# Interface replacements in a minibinder against a MoaD/ThiS family protein

The target was a MoaD/ThiS family protein from a Chloroflexota bacterium.

Target sequence: MAGSRQRGPMSGNLTVFVPIGMRPLTGGLRTVSASGATISQVIDDLESRYPGFHMSLVEEGRLKSSLTIAVNSVEQPLGLLARVPKGAEIHIIQAMAGGKC

Starting binder sequence: SLKERLKKVAKALKDFISRVKKIVKNVDVSSEESVDEAEQKITDAFGKVLKEIKDNLPEKNAKKLERILTALVVKILKLIEELHQQ

Modelled complex:
């Protein structure tokens, strides 16, 4: 049994901090593990285990403009193409909650 | 005018800092509900200040400020999460 601090099932060396609006996709997990060398690959990995992540993060082949993605606290202007070092912490910040579609 | 836009950005930054300080002061890190509420409020405030920055500054300056504010927000959210899990 995991304690009060929990991660999702182990599948990689990256830590993704799940924003509140997307926690239903992970069953309430606040952080999940992931793998990938770019943000695009990380999102694909998340989608394979938590259906709905891709639609939540990507619109018309780009990260939604309401999102800020940080890798080790550094904002990533390249978006989906941004490289992700091994062991990185990824924060997804969804600043304009409440928008439709 | 540029002067008017800079005043809007300065006010937005001041309001953002003040709001974040209040949220952090009042969060009960032992309460998951309080932590979630604080994170949502910080995220909402961040979105508001980013919109003002992007609307009122040249792109190059806006991107520099976004990078600084993003780092601040991520560090605050991480600290709150770490304290919650102690």
């Amino acid at each position: 049994m995991a304690g009060s601090r929990q991660r999702g099932p182990m599948s990689g060396n990256l830590t993704v901090f799940v924003p509140i609006g997307m926690r239903p996709l992970t069953g309430g997990l606040r952080t999940v593990s992931a793998s990938g060398a770019t943000i695009s690959q990380v999102i694909d990995d998340l989608e394979s285990r938590y259906p709905g992540f891709h639609m939540s993060l990507v619109e018309e082949g780009r990260l939604k403009s309401s999102l800020t993605i940080a890798v080790n606290s550094v904002e990533q202007p390249l978006g989906l193409l941004a490289r992700v070092p091994k062991g990185a912490e990824i924060h997804i910040i969804q600043a304009m909650a409440g928008g439709k579609c | 005018s540029l002067k008017e836009r800079l005043k809007k950005v300065a006010k937005a930054l001041k309001d953002f800092i003040s709001r974040v300080k209040k949220i952090v002061k009042n969060v009960d890190v032992s309460s998951e509900e309080s932590v979630d509420e604080a994170e949502q409020k910080i995220t909402d405030a961040f979105g508001k200040v980013l919109k003002e920055i992007k609307d009122n500054l040249p792109e190059k300056n806006a991107k520099k400020l976004e990078r600084i504010l993003t780092a601040l927000v991520v560090k605050i959210l991480k600290l709150i999460e770490e304290l919650h899990q102690q």

All structures and binding outcomes described here came from computational prediction, not from measurement.

## 1. Asp36→Glu

Replacing Asp36 with Glu in the binder's second helix left predicted affinity essentially unchanged. Asp36 had formed salt bridges with target Arg23 and Arg30. The longer Glu kept the Arg30 bridge and traded the other for contact with target Ile20, apparently an even exchange. The starting design remained the template.

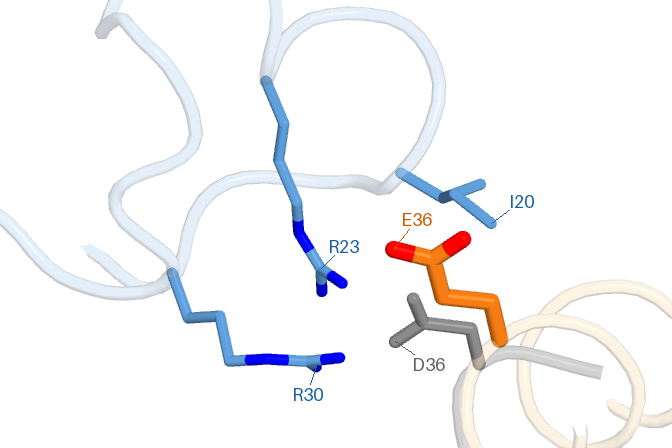
Asp36→Glu near target Ile20, Arg23 and Arg30, with the old side chain in gray, the new one in orange and target residues in blue. Only one of the repeated predictions is pictured each time, with dashes for its possible hydrogen bonds; only those that persist from model to model count as bonds in the text.

## 2. Glu81→Arg

The Glu81→Arg mutant, altered in the third helix, was predicted to bind far worse and was discarded. Glu81 had formed a salt bridge with target Arg30. Arg81 lay against target Phe17 and Arg30 and brought its positive charge close to target Arg23. Turning attraction into repulsion at this basic patch probably caused the loss.

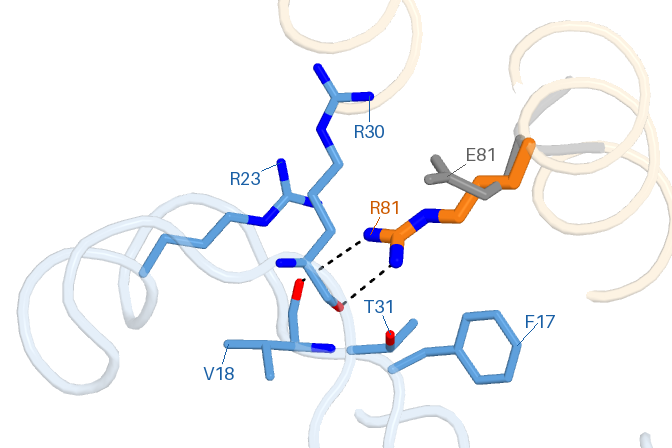
Glu81→Arg with target Phe17, Val18, Arg23, Arg30 and Thr31.

## 3. Ala71→Ser

Ala71→Ser, in the third helix, had no appreciable effect on predicted binding. Ala71 had only grazed target Ser73, whereas the new hydroxyl allowed a hydrogen bond to that residue's backbone. Such a bond may merely repay the cost of removing water from the polar groups. The template was retained.

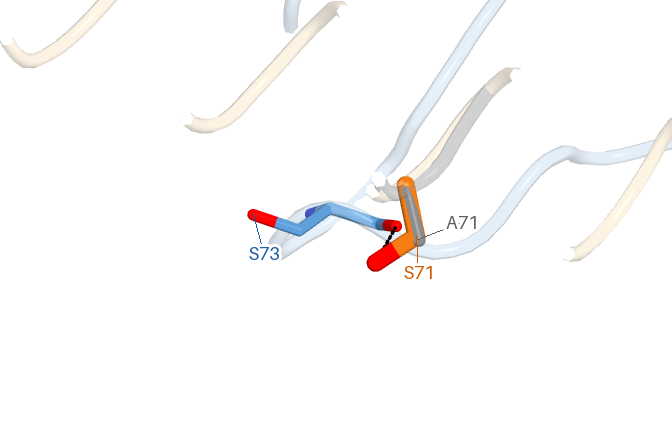
Ala71→Ser beside target Ser73.

## 4. Glu32→Arg, Thr43→Lys and Glu81→Asp

With Glu32→Arg, Thr43→Lys and Glu81→Asp combined, predicted affinity fell, and the mutant was dropped. Position 32 went from a salt bridge with target Arg30 to a like-charge contact, while Asp81 preserved its own bridge to Arg30. Lys43 rested on target Ile93, which Thr43 had scarcely reached.

Binder Gln40 gained contacts with target Gln94 and Met96, but binder Glu39 lost its bridge to target Arg23, and binder Thr70 left target Thr68. No single replacement could be held responsible.

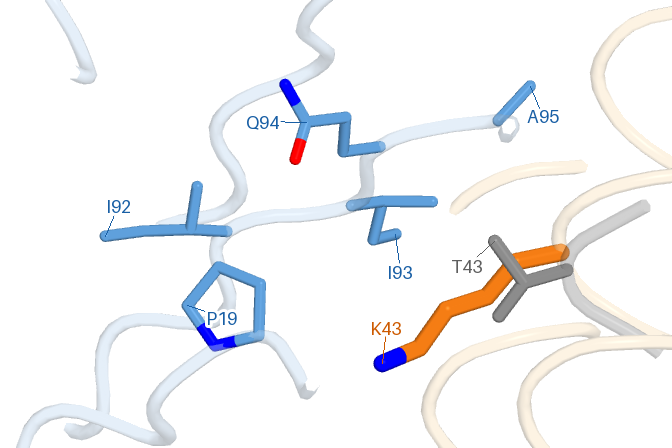
Thr43→Lys with target Pro19, Ile92, Ile93, Gln94 and Ala95.

## 5. Glu32→Asp, Asp44→His and Glu81→Val

The mutant carrying Glu32→Asp, Asp44→His and Glu81→Val was predicted to bind about as well as the template, which stayed in place. Asp32 kept the salt bridge to target Arg30 and added a backbone hydrogen bond to it. His44 met target Met96, where Asp44 had only brushed target Ala95.

Val81 gave up the Arg30 bridge for nonpolar contact with target Phe17, while binder His84 gained a hydrogen bond to Arg30. An acid at position 81 thus appeared dispensable, at least with these compensating contacts.

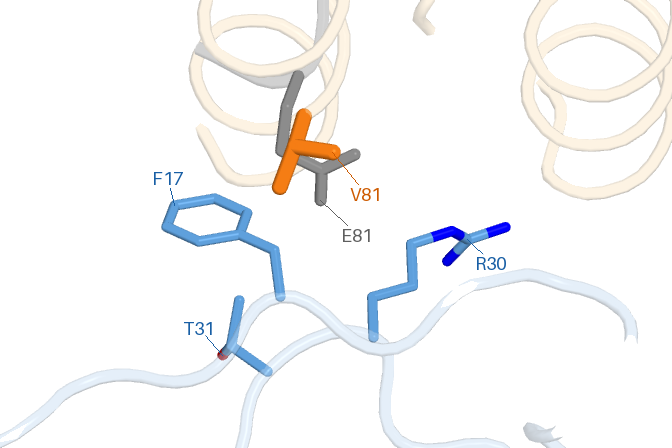
Glu81→Val near target Phe17, Arg30 and Thr31.

## 6. Asp36→Gly, Leu50→Glu and Val74→Ile

Together, Asp36→Gly, Leu50→Glu and Val74→Ile were predicted to diminish binding sharply and were not kept. Gly36 lost the salt bridges to target Arg23 and Arg30, and glycine also tends to destabilize helices. Glu50, like the Leu before it, made only marginal contact with target Thr68.

Ile74, in the third helix, added target Ile93 to Val74's contacts with target Ser73 and His91, but binder Phe46 and Thr70 both parted from Thr68. Lost charge pairing and extra bulk were both plausible causes.

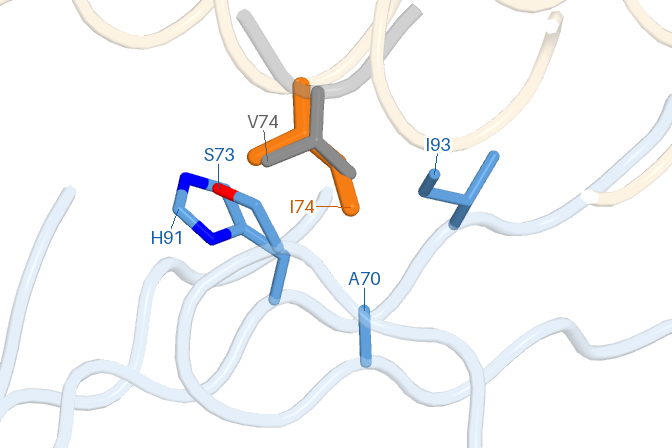
Val74→Ile with target Ala70, Ser73, His91 and Ile93.

## 7. Asp44→Glu, Phe46→Arg and Glu81→Lys

Predicted affinity fell when Asp44→Glu, Phe46→Arg and Glu81→Lys were introduced, so the template was unchanged. Glu44 made no stable target contact. Phe46 had lain against target Thr68 and Ile93; Arg46 kept the Ile93 contact and hydrogen-bonded to Thr68, while binder Thr70 slipped off Thr68.

Lys81 lay against target Phe17 and Thr31, without the Arg30 salt bridge. The decline was consistent with a penalty for positive charge at position 81, although losing the aromatic ring at position 46 may also have mattered.

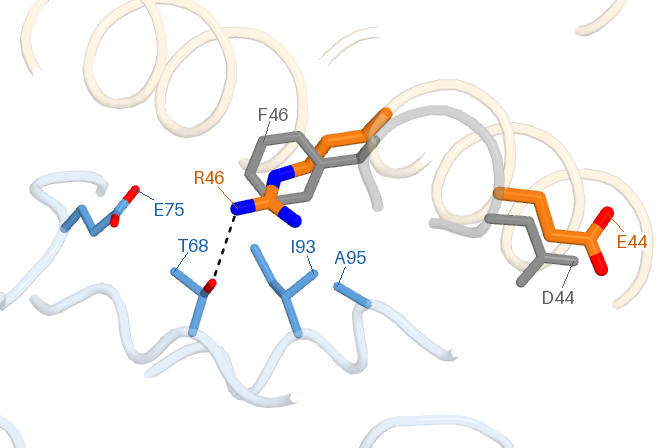
Phe46→Arg and Asp44→Glu with target Thr68, Glu75, Ile93 and Ala95.

## 8. Glu81→Arg, Glu82→Arg and His84→Arg

A mutant with Glu81→Arg, Glu82→Arg and His84→Arg was predicted to bind worse and was set aside. Arg81 again replaced a salt bridge with like-charge proximity, here to both Arg23 and Arg30 of the target. Neither Arg82 nor Arg84 engaged the target consistently. Given mutant 2, Arg81 was the likely cause, though the contacts did not explain why this decline was smaller.

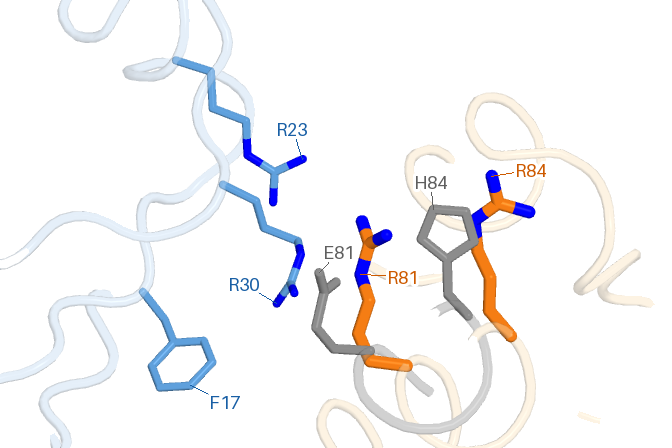
Glu81→Arg and His84→Arg near target Phe17, Arg23 and Arg30.

## 9. Phe46→Tyr, Arg67→Lys and Val74→Ala

The combination of Phe46→Tyr, Arg67→Lys and Val74→Ala was predicted to boost binding and became the new template. Tyr46 kept the ring's contacts with target Thr68 and Ile93, reached target Ala95 and hydrogen-bonded to Thr68. Lys67, like Arg67, only skimmed the target loop around Val74 and Glu75.

Binder Ala74 remained against target Ser73 and His91 and gained a backbone hydrogen bond to His91. Its smaller side chain may have let the helix settle closer to the target's strands, but the replacements were not tested separately.

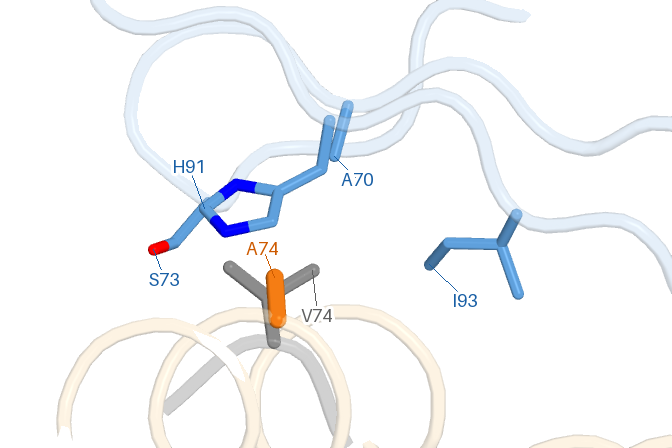
Val74→Ala with target Ala70, Ser73, His91 and Ile93.

## 10. Glu66→Lys

Predicted affinity rose with Glu66→Lys in the third helix, and this mutant became the template. Glu66 had placed a negative charge next to target Glu75. Lys66 formed a salt bridge with that residue and also lay against target Thr68, while neighboring binder Lys67 gained a hydrogen bond to the Glu75 backbone. The gain belonged to this one replacement and most likely came from converting repulsion into attraction.

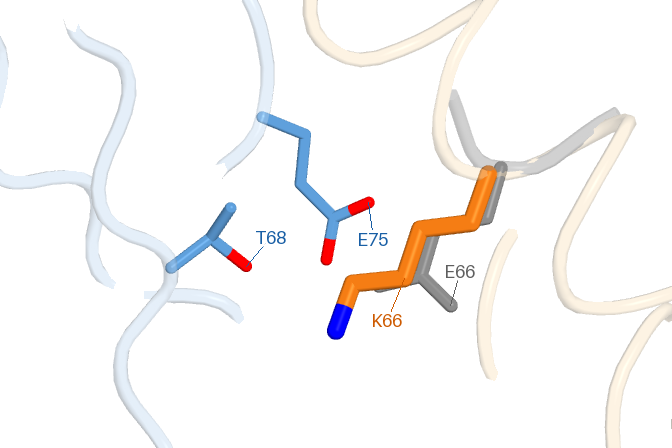
Glu66→Lys beside target Thr68 and Glu75.

## 11. Glu39→Asp, Asp44→Trp and Ala74→Ser

The Glu39→Asp, Asp44→Trp and Ala74→Ser mutant was predicted to bind worse than the new template and was not retained. Glu39 had bridged target Arg23 and Arg30, but the shorter Asp reached only Arg23. Trp44 found no lasting partner.

Ser74 kept Ala's contacts and formed hydrogen bonds with target Ser73 and His91. These evidently did not rescue the mutant; the lost bridge or the cost of burying a hydroxyl may have outweighed them.

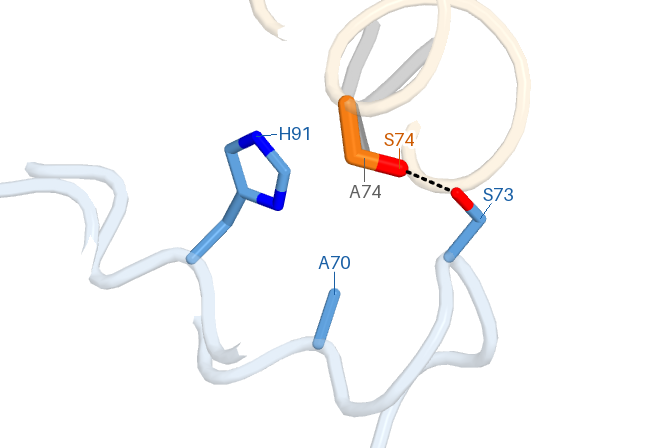
Ala74→Ser with target Ala70, Ser73 and His91.

## 12. Ala74→His

On its own, Ala74→His was predicted to diminish binding greatly and was rejected. Ala74 had fitted against target Ser73 and His91, whereas His74 contacted target Ala70 and His91. Binder Tyr46 and Thr70 lost their packing against target Thr68, and binder Lys67 lost its bond to the target Glu75 backbone. These wider losses suggested that the ring wedged the surfaces apart, much as Ile may have done in mutant 6.

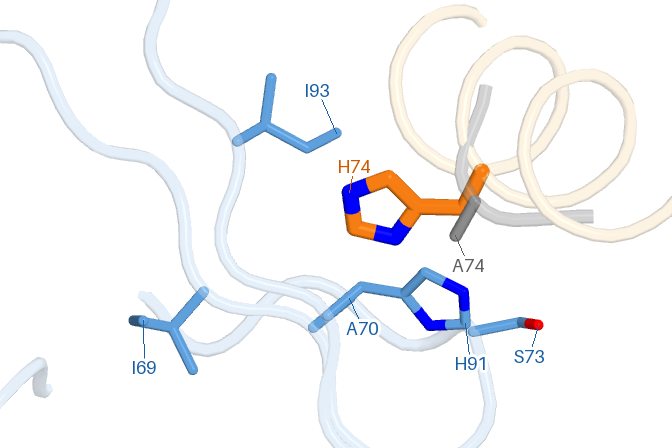
Ala74→His among target Ile69, Ala70, Ser73, His91 and Ile93.

## 13. Glu32→Arg

Predicted affinity held roughly steady with Glu32→Arg alone, and the template was kept. The salt bridge to target Arg30 gave way to like-charge proximity to target Arg23 and Arg30. However, Arg32 also lay along Arg30 and hydrogen-bonded to the backbone of target Gly28, which may have compensated. Position 32 thus seemed more tolerant of charge reversal than position 81.

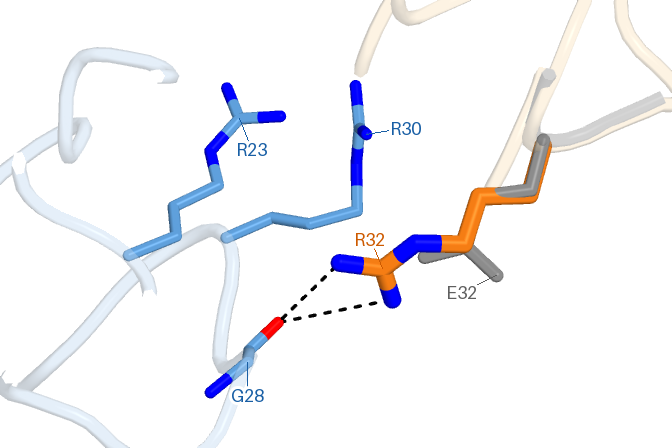
Glu32→Arg near target Arg23, Gly28 and Arg30.

## 14. Lys48→Gln

Lys48→Gln, in the second helix, made little difference to predicted binding and was not adopted. Lys48 had touched Ala97 in a loop near the target's C terminus, whereas Gln48 made no persistent contact. This peripheral interaction apparently contributed little.

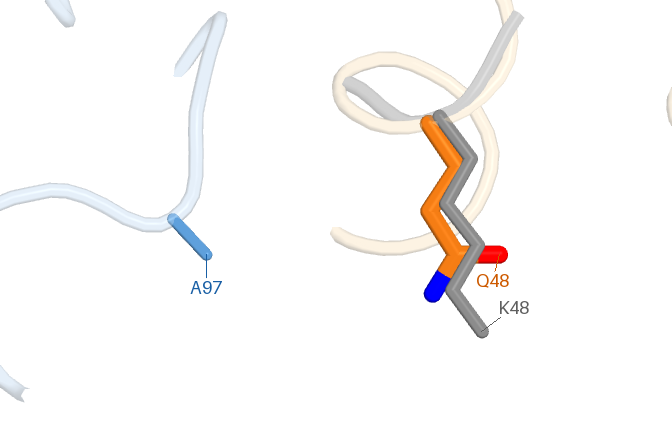
Lys48→Gln near target Ala97.

## 15. Ala74→Pro, Lys75→Pro and Gln85→His

With Ala74→Pro, Lys75→Pro and Gln85→His, predicted affinity fell steeply, and the mutant was discarded. Both prolines kept their predecessors' contacts, Pro74 with target Ser73 and His91 and Pro75 with Ser73, and Pro74 also reached target Ile93. His85 had no regular partner, and binder Lys67 lost its bond to the target Glu75 backbone.

These modest changes hardly explained so large a decline. Proline cannot donate a backbone hydrogen bond, so consecutive prolines probably strained the third helix.

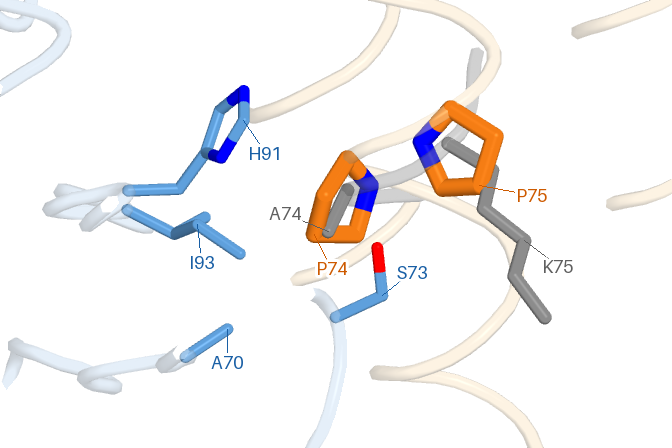
Ala74→Pro and Lys75→Pro with target Ala70, Ser73, His91 and Ile93.

## 16. Lys11→Ala, Tyr46→Phe and Ala71→Ser

The Lys11→Ala, Tyr46→Phe and Ala71→Ser mutant was predicted to bind much like the template, which was retained. Position 11, in the first helix, engaged the target in neither form. Phe46 lost Tyr's interactions with target Thr68 but stayed against target Ile93 and Ala95. Ser71 again bonded to the target Ser73 backbone, which had brought no predicted benefit in mutant 3. The Tyr hydroxyl therefore seemed nonessential, pointing tentatively to Ala74 as the important change in mutant 9.

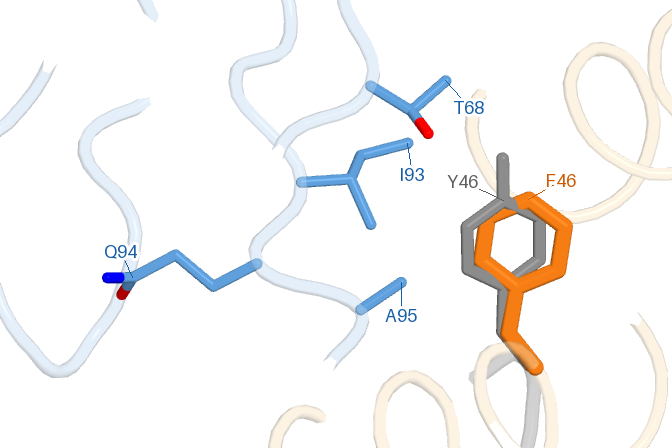
Tyr46→Phe with target Thr68, Ile93, Gln94 and Ala95.

## Final design and interface preferences

Mutant 10 was the best design, carrying Phe46→Tyr, Glu66→Lys, Arg67→Lys and Val74→Ala. It was predicted to bind far better than the starting design, and its interface was modelled with confidence.

Final binder sequence: SLKERLKKVAKALKDFISRVKKIVKNVDVSSEESVDEAEQKITDAYGKVLKEIKDNLPEKNAKKLKKILTALVAKILKLIEELHQQ

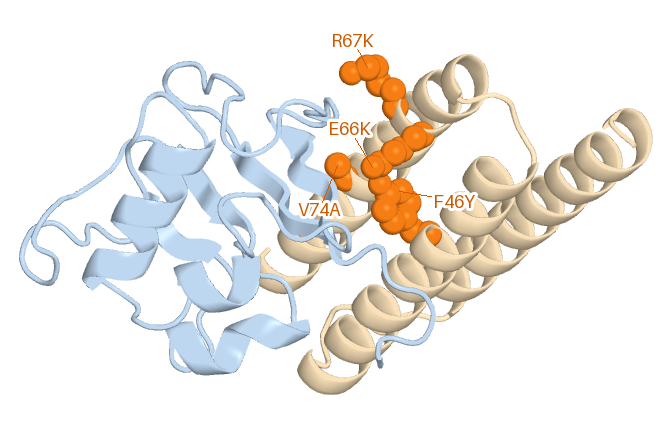
The final complex, with the target in pale blue, the binder in pale orange and side chains that differ from the start as orange spheres.

The predictions favored a binder that matched the target's charged patches. Binder Glu32, Asp36, Glu39 and Glu81 faced the basic patch of target Arg23 and Arg30. Position 32 tolerated Arg and position 36 tolerated Glu, whereas mutants with Gly36 or Asp39 were predicted to bind worse, albeit alongside other replacements. Position 81 accepted Glu or, with accompanying changes, Val. At the acidic sites, Lys66 opposite target Glu75 gave the only predicted gain traced to a single replacement, and binder Lys78 paired with target Glu89.

Between these patches, the predictions favored an aromatic residue at binder position 46, Tyr or Phe, against target Ile93 and Ala95, and a small, nonpolar Ala at position 74 against target Ser73 and His91. Extra hydrogen bonds did not by themselves ensure higher predicted affinity. The features to avoid were bulk at position 74, positive charge at position 81, negative charge at position 66 and prolines within the third helix.